The target is a NifU family protein from Chloroflexota: MLMVTGNPIPKREMSKIPETATPPERMKALIETLNAYIAHYHGGSVEMVSFDGERLEVSLGGACEGCSLSEMTLQGWIKGTVQPFFPDLKEVVSAK

The starting binder is an antibody Fv with a heavy and a light variable domain: VH: QVQLQQSGDDLVKPGASVKLSCKASGYTFTDFPIDWIKQRPGQGLEWIGRIIPKLGVAYYNEIFKGKATLTVDISSSTAYIQLSSLSSEDSAVYFCAREKEPPLGLAYWGQGTSVTVSS VL: DIQMTQSPASLSASVGETVTITCRTSGDVYIPLAWYQQKQGKSPQLLVYNIDNLADGVPSRFSGSGSVTQYTLKISSLQPEDFGNYYCQHITLFQSTFGGGTKVEIK

This is the structural model for those sequences.
């Protein structure tokens, strides 16, 4: 019998990238982690369009039929998840 | 019906370790994370962490790093929490819980396991 | 980390009254937030998810609202079975935080 163990991964290490990475590069890596989560549980997607340090623009795709996960909920969840790493972030918006 | 059945209560000595289980049924175990929550007598709820079986990772509340270790056994649909270096502050009820649809809220709760650390 | 401040810590009300419980967050975010009821000696039960959606089987006298940094659970026409503890919960991918709780006592 194989047991799957959850490795204790600090949240910083989940999104950790070279210290020379620019803020947009660091944000992109973090958004890719969020996308894996959303794709896995809801069949949707989130991709970074742009990030200037205060405004994050994302492209949102798909949504589970019949679930309560709205565009506003996704934007809030994304902001709440990334803001500890980017404390100057003011807004997350969706691109068409 | 989604059910989370937790292991029986434990009385343990300071400095020991304990491993609590949470057996899931009524759904595909690997499709959902399992959260663990601590509640000391007469106190509020404290989020310990979340394990995501399909991604092979766990996330922890910083104050529980080094104290709690979350694991799963996919073949038995069982999640575990191991608590190490027990002290009186670890005496509490420990719940496992699952969201209905992440990240919306914990709809399914185990019955809780009481851990008592006594000298 | 997002801090959660739940108020009041306790309240006492008569059957039929309307009560309001508030959670404030430290971040300026519109976030997924849930509310739970916990009776003495029992597991918590989800009341409201994603700010204002009632969980299955929850009476319509419960309602959630809020945005940005202030979130509210309202119990209209309080019933004897509503006494107990109430908790809010903020949820992100890497962490979750419960409010400190509110004890609701029936006069």
């Amino acid at each position: 019998m194989l047991m799957v163990t959850g490795n204790p991964i600090p949240k910083r290490e989940m999104s950790k990238i070279p210290e020379t990475a620019t803020p947009p590069e660091r944000m992109k890596a973090l958004i890719e982690t969020l996308n894996a989560y959303i794709a896995h549980y809801h069949g949707g997607s989130v991709e970074m369009v742009s990030f200037d340090g205060e405004r994050l623009e994302v492209s949102l795709g798909g949504a589970c039929e019949g679930c309560s996960l709205s565009e506003m909920t996704l934007q809030g969840w994304i902001k709440g998840t990334v803001q500890p790493f980017f404390p100057d972030l003011k807004e997350v918006v969706s691109a068409k | 019906q989604v059910q989370l059945q937790q292991s029986g209560d434990d009385l343990v000595k300071p400095g020991a370790s304990v491993k609590l289980s949470c057996k899931a049924s009524g759904y595909t175990f690997t499709d959902f994370p399992i959260d663990w929550i601590k509640q000391r007598p007469g106190q509020g709820l404290e989020w310990i962490g979340r394990i995501i079986p399909k991604l092979g990772v766990a996330y922890y509340n910083e104050i529980f790093k080094g104290k709690a270790t979350l694991t799963v056994d996919i073949s038995s649909s069982t999640a575990y929490i191991q608590l190490s270096s027990l002290s009186s502050e670890d005496s509490a009820v420990y719940f496992c819980a699952r969201e209905k649809e992440p990240p919306l809220g914990l709809a399914y709760w185990g019955q809780g396991t009481s851990v008592t650390v006594s000298s | 980390d997002i801090q959660m401040t739940q108020s009041p810590a306790s309240l006492s009300a008569s059957v039929g009254e309307t009560v309001t419980i508030t959670c404030r967050t430290s971040g300026d975010v519109y976030i997924p937030l849930a509310w739970y009821q916990q009776k003495q000696g029992k597991s918590p039960q989800l009341l409201v998810y994603n700010i204002d959606n009632l969980a299955d089987g929850v009476p319509s006298r419960f309602s959630g609202s809020g945005s940005v940094t202030q979130y509210t659970l309202k119990i209209s026409s309080l019933q004897p079975e509503d006494f107990g503890n109430y908790y809010c919960q903020h949820i992100t991918l890497f962490q979750s935080t419960f409010g400190g709780g509110t004890k609701v006592e029936i006069k």

The site is mostly helical. In the starting model, the heavy chain meets target Tyr37, His40, Tyr41 and His42, and its CDR-H3 loop reaches Leu69 and Trp77. The light chain covers target residues from Met72 to Thr81, while CDR-L3 also rests on a hydrophobic patch that includes Leu30, Leu34 and Phe85. Numbering runs sequentially along each chain and follows no antibody scheme.

All structures and binding outcomes here are computed, not measured. Each variant is built on the best design so far, called the baseline, and compared with it.

Heavy P53I is predicted to improve binding and becomes the baseline. The proline in CDR-H2 has no consistent contact, and the isoleucine only grazes target Val4. Elsewhere, heavy Tyr59 gains packing against target Ile9, and light Leu93 against target Thr81. The benefit may be indirect, with the loop settling differently once proline no longer restricts its backbone.

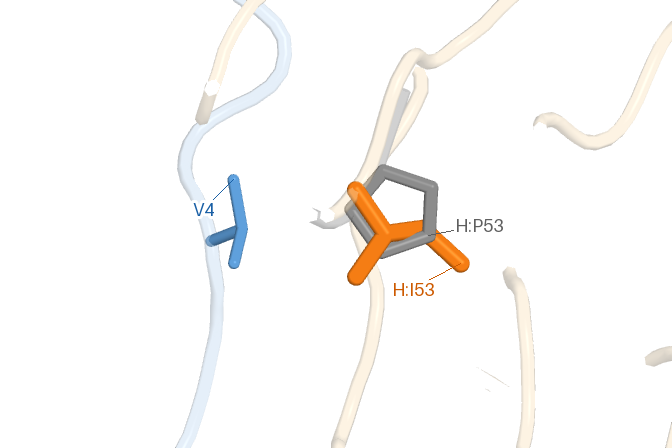
Heavy P53I beside target Val4, with the old side chain in gray, the new one in orange and the target in blue. Here and below, any dashes link polar atoms that lie close in one sampled model; the text goes by what most predictions agree on, which may be fewer bonds.

Light L93I underperforms in silico by a wide margin. This CDR-L3 leucine nestles among target Leu34, Tyr37, Trp77 and Thr81, and its backbone hydrogen-bonds to Thr81. With isoleucine, the binder cannot be placed reliably. The two side chains are similarly hydrophobic, so the likely problem is shape: isoleucine branches closer to the backbone. Leucine stays.

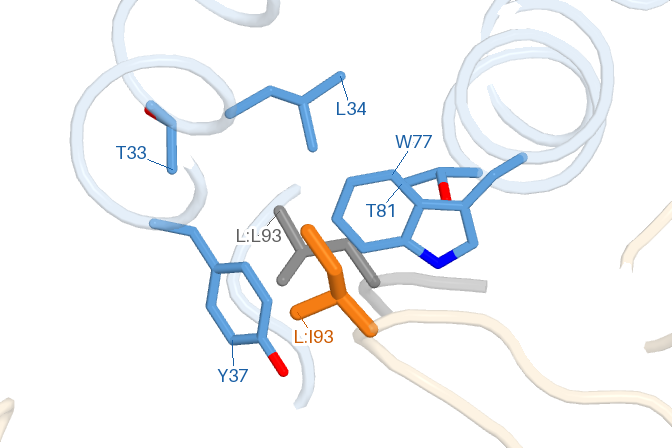
Light L93I with target Thr33, Leu34, Tyr37, Trp77 and Thr81.

With heavy P33R, predicted binding is much weaker, and the change is dropped. The CDR-H1 proline lies against target Tyr41, a common pairing of a compact ring with an aromatic one. A long, charged arginine plausibly fits badly there, though the modelled complex is too uncertain to show how.

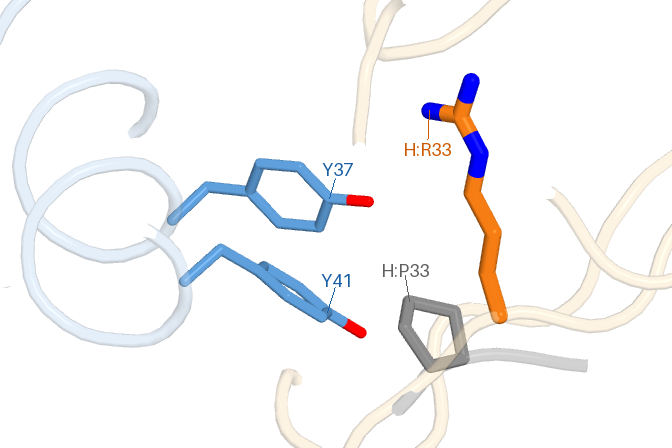
Heavy P33R with target Tyr37 and Tyr41.

Light Y30D leaves predicted binding about the same, so the baseline keeps tyrosine. In CDR-L1, that tyrosine leans on target Met72, whereas aspartate just brushes Met72, Gly76 and Trp77. Hydrogen bonds from heavy Glu101 to target Ser68 and from the light Asp28 backbone to target Lys79 also disappear. The contacts do not explain why these losses cost so little.

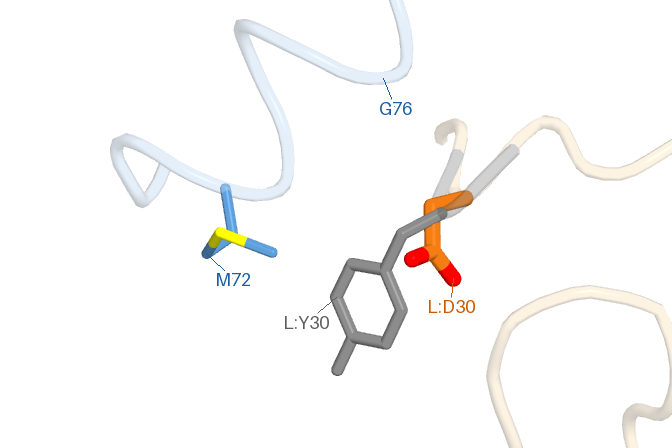
Light Y30D with target Met72 and Gly76.

Light P32T/L93G is expected to hurt badly and is discarded. In the baseline, light Pro32 and Leu93 both touch target Trp77, and the leucine also reaches Leu34, Tyr37 and Thr81. The variant has no dependable bound structure. Lost hydrophobic packing is a reasonable guess, but this pair alone cannot tell us which change is responsible.

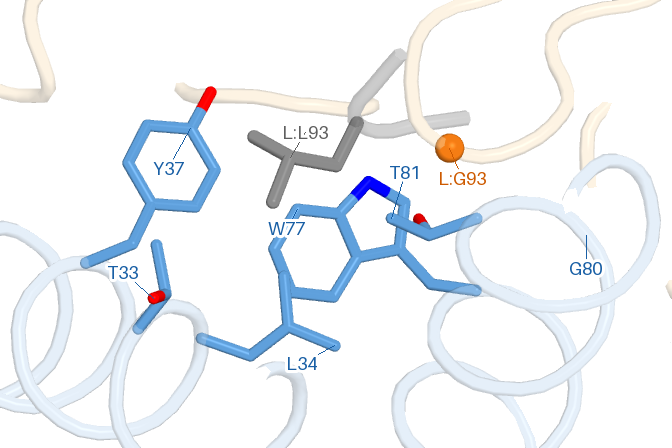
Light L93G, one part of P32T/L93G, with target Leu34, Tyr37, Trp77 and Thr81.

Light V29Y/F94L is predicted to impair binding, and neither change is kept. Light Val29 contacts target Lys79, and tyrosine extends that to Gly80 and Gln83. Light Phe94 spans target Pro10, Leu30, Thr81 and Phe85, but leucine holds only Thr81 and Phe85. The binder also shifts, losing heavy-chain contacts with target Gly6, Ile9 and Ser68. Either the added bulk at 29 or the shorter reach at 94 could be to blame.

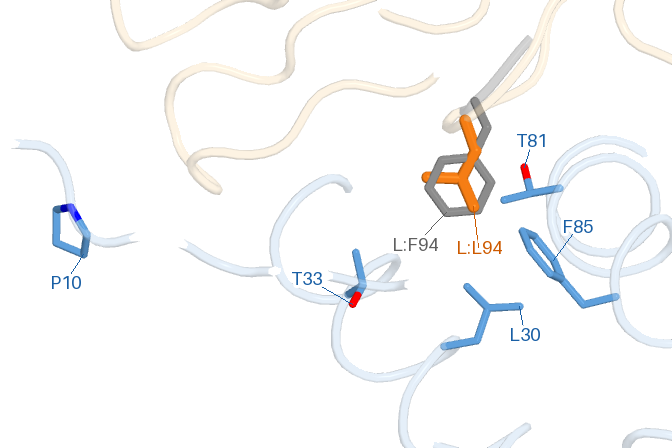
Light F94L, one part of V29Y/F94L, with target Pro10, Leu30, Thr33, Thr81 and Phe85.

Light I31P outperforms the baseline in silico and is carried forward. Isoleucine only skims target Gly76 and Gly80. Proline settles against target Thr73 and makes a backbone-to-backbone hydrogen bond with Trp77, although the light Asp28 backbone loses its bond to target Lys79. Proline's rigidity may hold CDR-L1 in a shape that suits this helix.

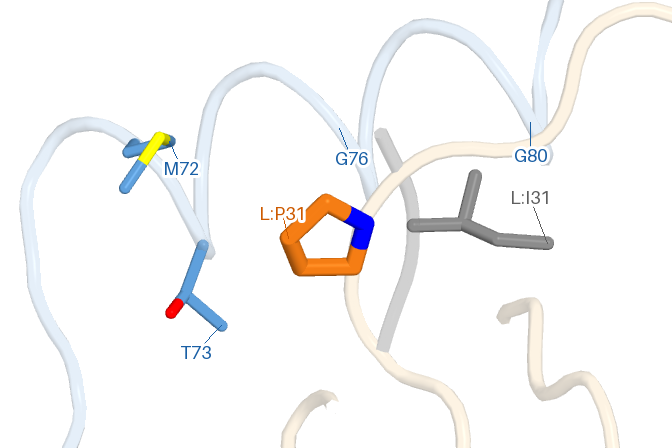
Light I31P with target Met72, Thr73, Gly76 and Gly80.

Predicted binding is weaker with light T92H, so threonine remains. It sits against target Gly80 and Thr81, while histidine keeps Gly80 and trades Thr81 for Trp77. A glycine lets a partner come close to a helix, and a small side chain probably uses that space better than a ring does.

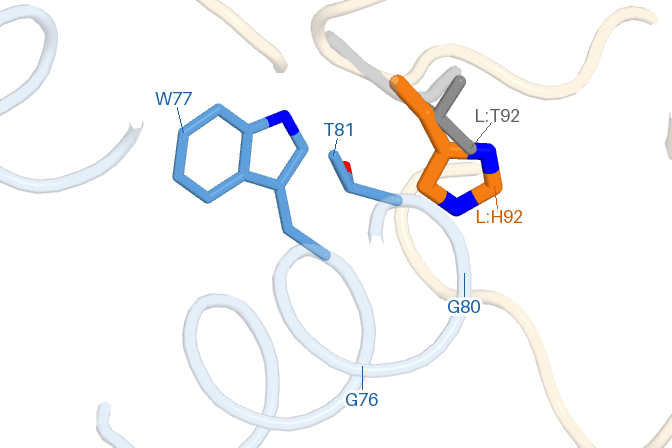
Light T92H with target Gly76, Trp77, Gly80 and Thr81.

Light L93G, now on its own, underperforms in silico and is set aside. The backbone hydrogen bond to target Thr81 survives, but the leucine's packing on Leu34, Tyr37, Trp77 and Thr81 is gone. New contacts from heavy Leu55 to target Tyr37 and from light Phe94 to target Leu34 apparently fail to compensate. The drop is milder than with P32T/L93G, which hints that P32T adds harm, though the baselines differ.

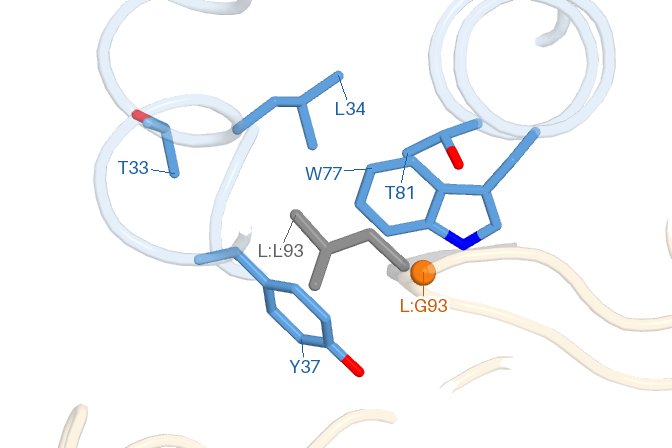
Light L93G with target Thr33, Leu34, Tyr37, Trp77 and Thr81.

Light P32Y is predicted to impair binding severely, and the baseline stands. Proline fits against target Trp77, whereas tyrosine leaves the binder's position unresolved. A broad, rigid aromatic ring may simply lack room beside the target helix.

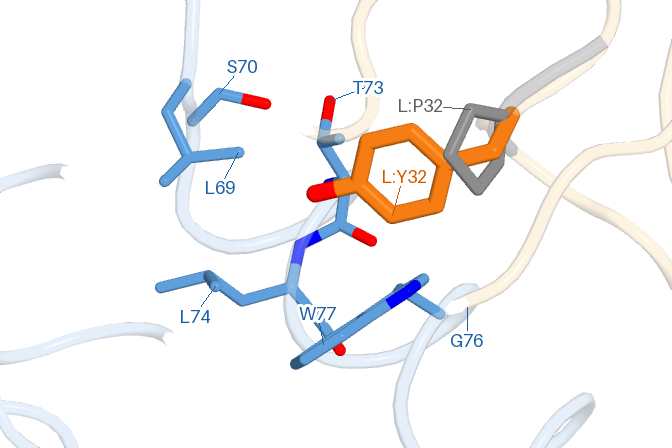
Light P32Y, overlaid on the baseline's pose, with target Leu69, Thr73, Leu74 and Trp77.

Heavy I52L is expected to help and joins the baseline. Both side chains contact target Tyr37 from CDR-H2, so the visible differences lie elsewhere. Heavy Leu55 gains target His40 and light Phe94 gains target Thr33, while heavy Pro102 gives up packing on target Tyr37 and Tyr41. Moving the branch point may seat the binder better, but this mixed exchange offers no clear explanation.

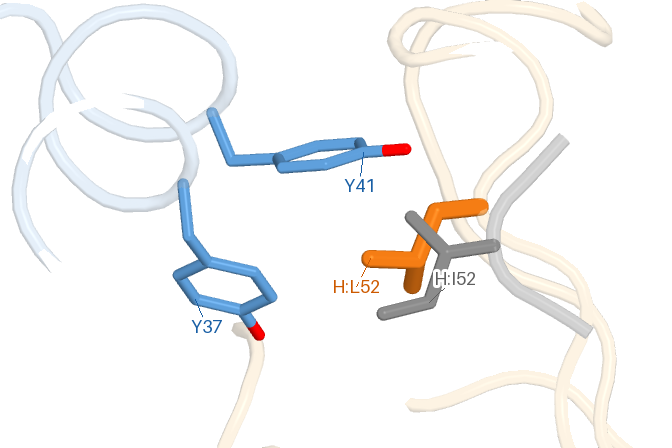
Heavy I52L with target Tyr37 and Tyr41.

Light L93K makes predicted binding far weaker and is not kept. Like leucine, lysine touches target Leu34, Tyr37 and Trp77 and retains the backbone bond to Thr81. It even adds a hydrogen bond to target Thr33. However, it no longer packs against Thr81, the binder moves, and light Phe94 loses target Thr33. Putting a charge in this largely hydrophobic spot probably costs more than the new bond returns.

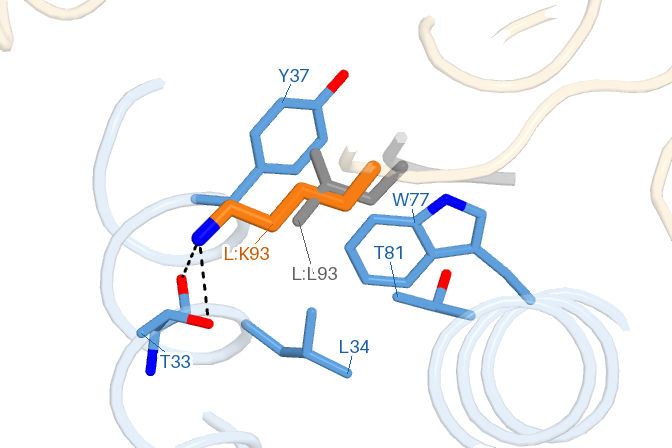
Light L93K with target Thr33, Leu34, Tyr37, Trp77 and Thr81.

Light P32G strongly underperforms in silico, leaving the baseline as it is. Glycine loses the proline's contact with target Trp77 and finds no lasting replacement, and light Asn50 loses its hydrogen bond to target Thr73. Light Pro31 picks up target Gly76 and Trp77, and heavy Pro102 regains target Tyr37. Even so, the missing side chain, perhaps along with a looser loop, seems to dominate.

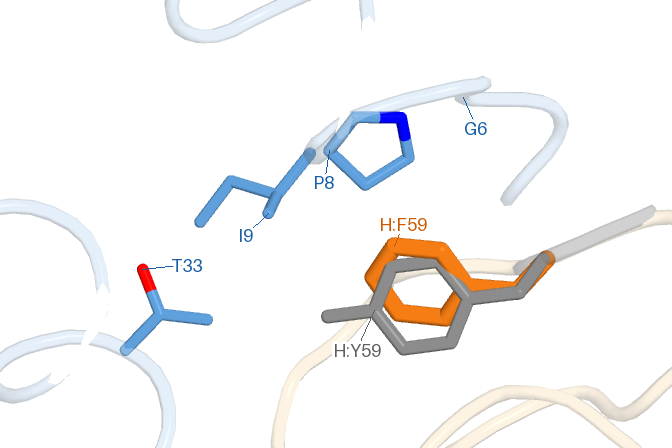
Heavy Y59F, overlaid on the baseline's pose, with target Gly6, Pro8, Ile9 and Thr33.

The order matters here: heavy Y59F/L104N comes just before light P32G, on the same baseline, and is also expected to hurt greatly. Heavy Tyr59 makes only glancing contact with target Pro8 and Thr33, while heavy Leu104 in CDR-H3 rests on target Ser68 and Leu69. The variant yields no trustworthy complex and is dropped. Polar asparagine may be a poor partner for target Leu69, but its effect cannot be separated from losing the tyrosine hydroxyl.

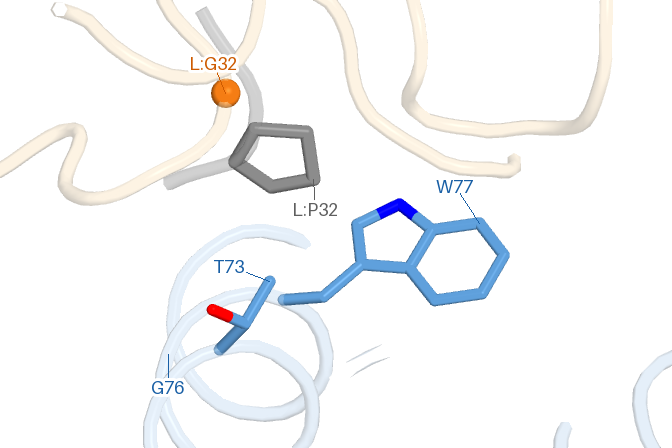
Light P32G with target Thr73, Gly76 and Trp77.

Heavy K54N/light P32M is predicted to improve binding, and both changes are kept. Heavy Asn54 contacts target His40 as the lysine does, and the heavy Thr30 backbone gains a hydrogen bond to that histidine. Light Met32 preserves proline's contact with target Trp77 and adds Thr73. Flexible methionine may fill space that glycine leaves empty and tyrosine cannot fit, though neither change is tested alone.

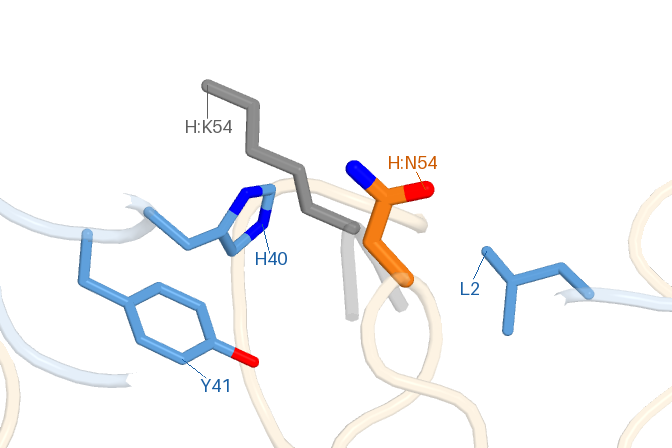
Heavy K54N with target Leu2, His40 and Tyr41.

The best design overall combines heavy I52L/P53I/K54N with light I31P/P32M and far outperforms the start in silico, with a confidently modelled interface: VH: QVQLQQSGDDLVKPGASVKLSCKASGYTFTDFPIDWIKQRPGQGLEWIGRILINLGVAYYNEIFKGKATLTVDISSSTAYIQLSSLSSEDSAVYFCAREKEPPLGLAYWGQGTSVTVSS VL: DIQMTQSPASLSASVGETVTITCRTSGDVYPMLAWYQQKQGKSPQLLVYNIDNLADGVPSRFSGSGSVTQYTLKISSLQPEDFGNYYCQHITLFQSTFGGGTKVEIK

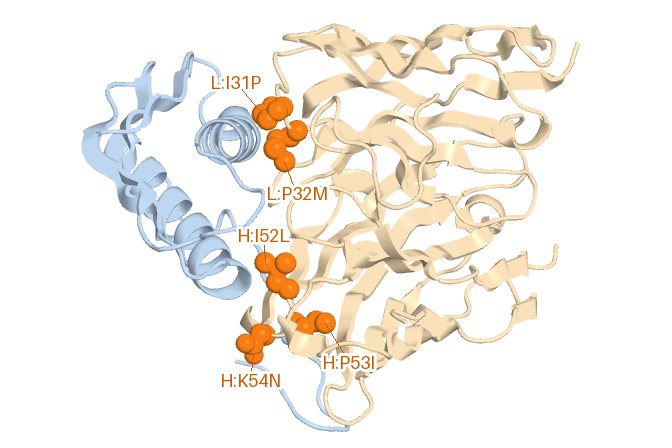
The final complex, with the target in pale blue, the binder in pale orange and side chains that differ from the start as orange spheres.

For this target, the predictions favor closely fitted hydrophobic side chains around Tyr37 and Trp77. Light 93 is the clearest case, where leucine beats isoleucine, glycine and lysine. Light 32 does best with a nonpolar contact to target Trp77, from proline or, alongside heavy Asn54, methionine. Nearby, the models favor proline at light 31 and threonine at light 92. Light Phe94 on the hydrophobic patch and heavy Leu104 on target Leu69 look worth keeping, though that evidence comes from paired changes.

On the heavy side, the predictions favor Pro33 against target Tyr41, Leu52 against target Tyr37, and isoleucine at 53. Hydrogen bonds to target His40, His42, Ser68, Thr73 and Thr81 complete the modelled interface. The changes to avoid are long, positively charged side chains at heavy 33 or light 93, aromatic rings at light 32 or 92, and glycine where a side chain covers target Trp77.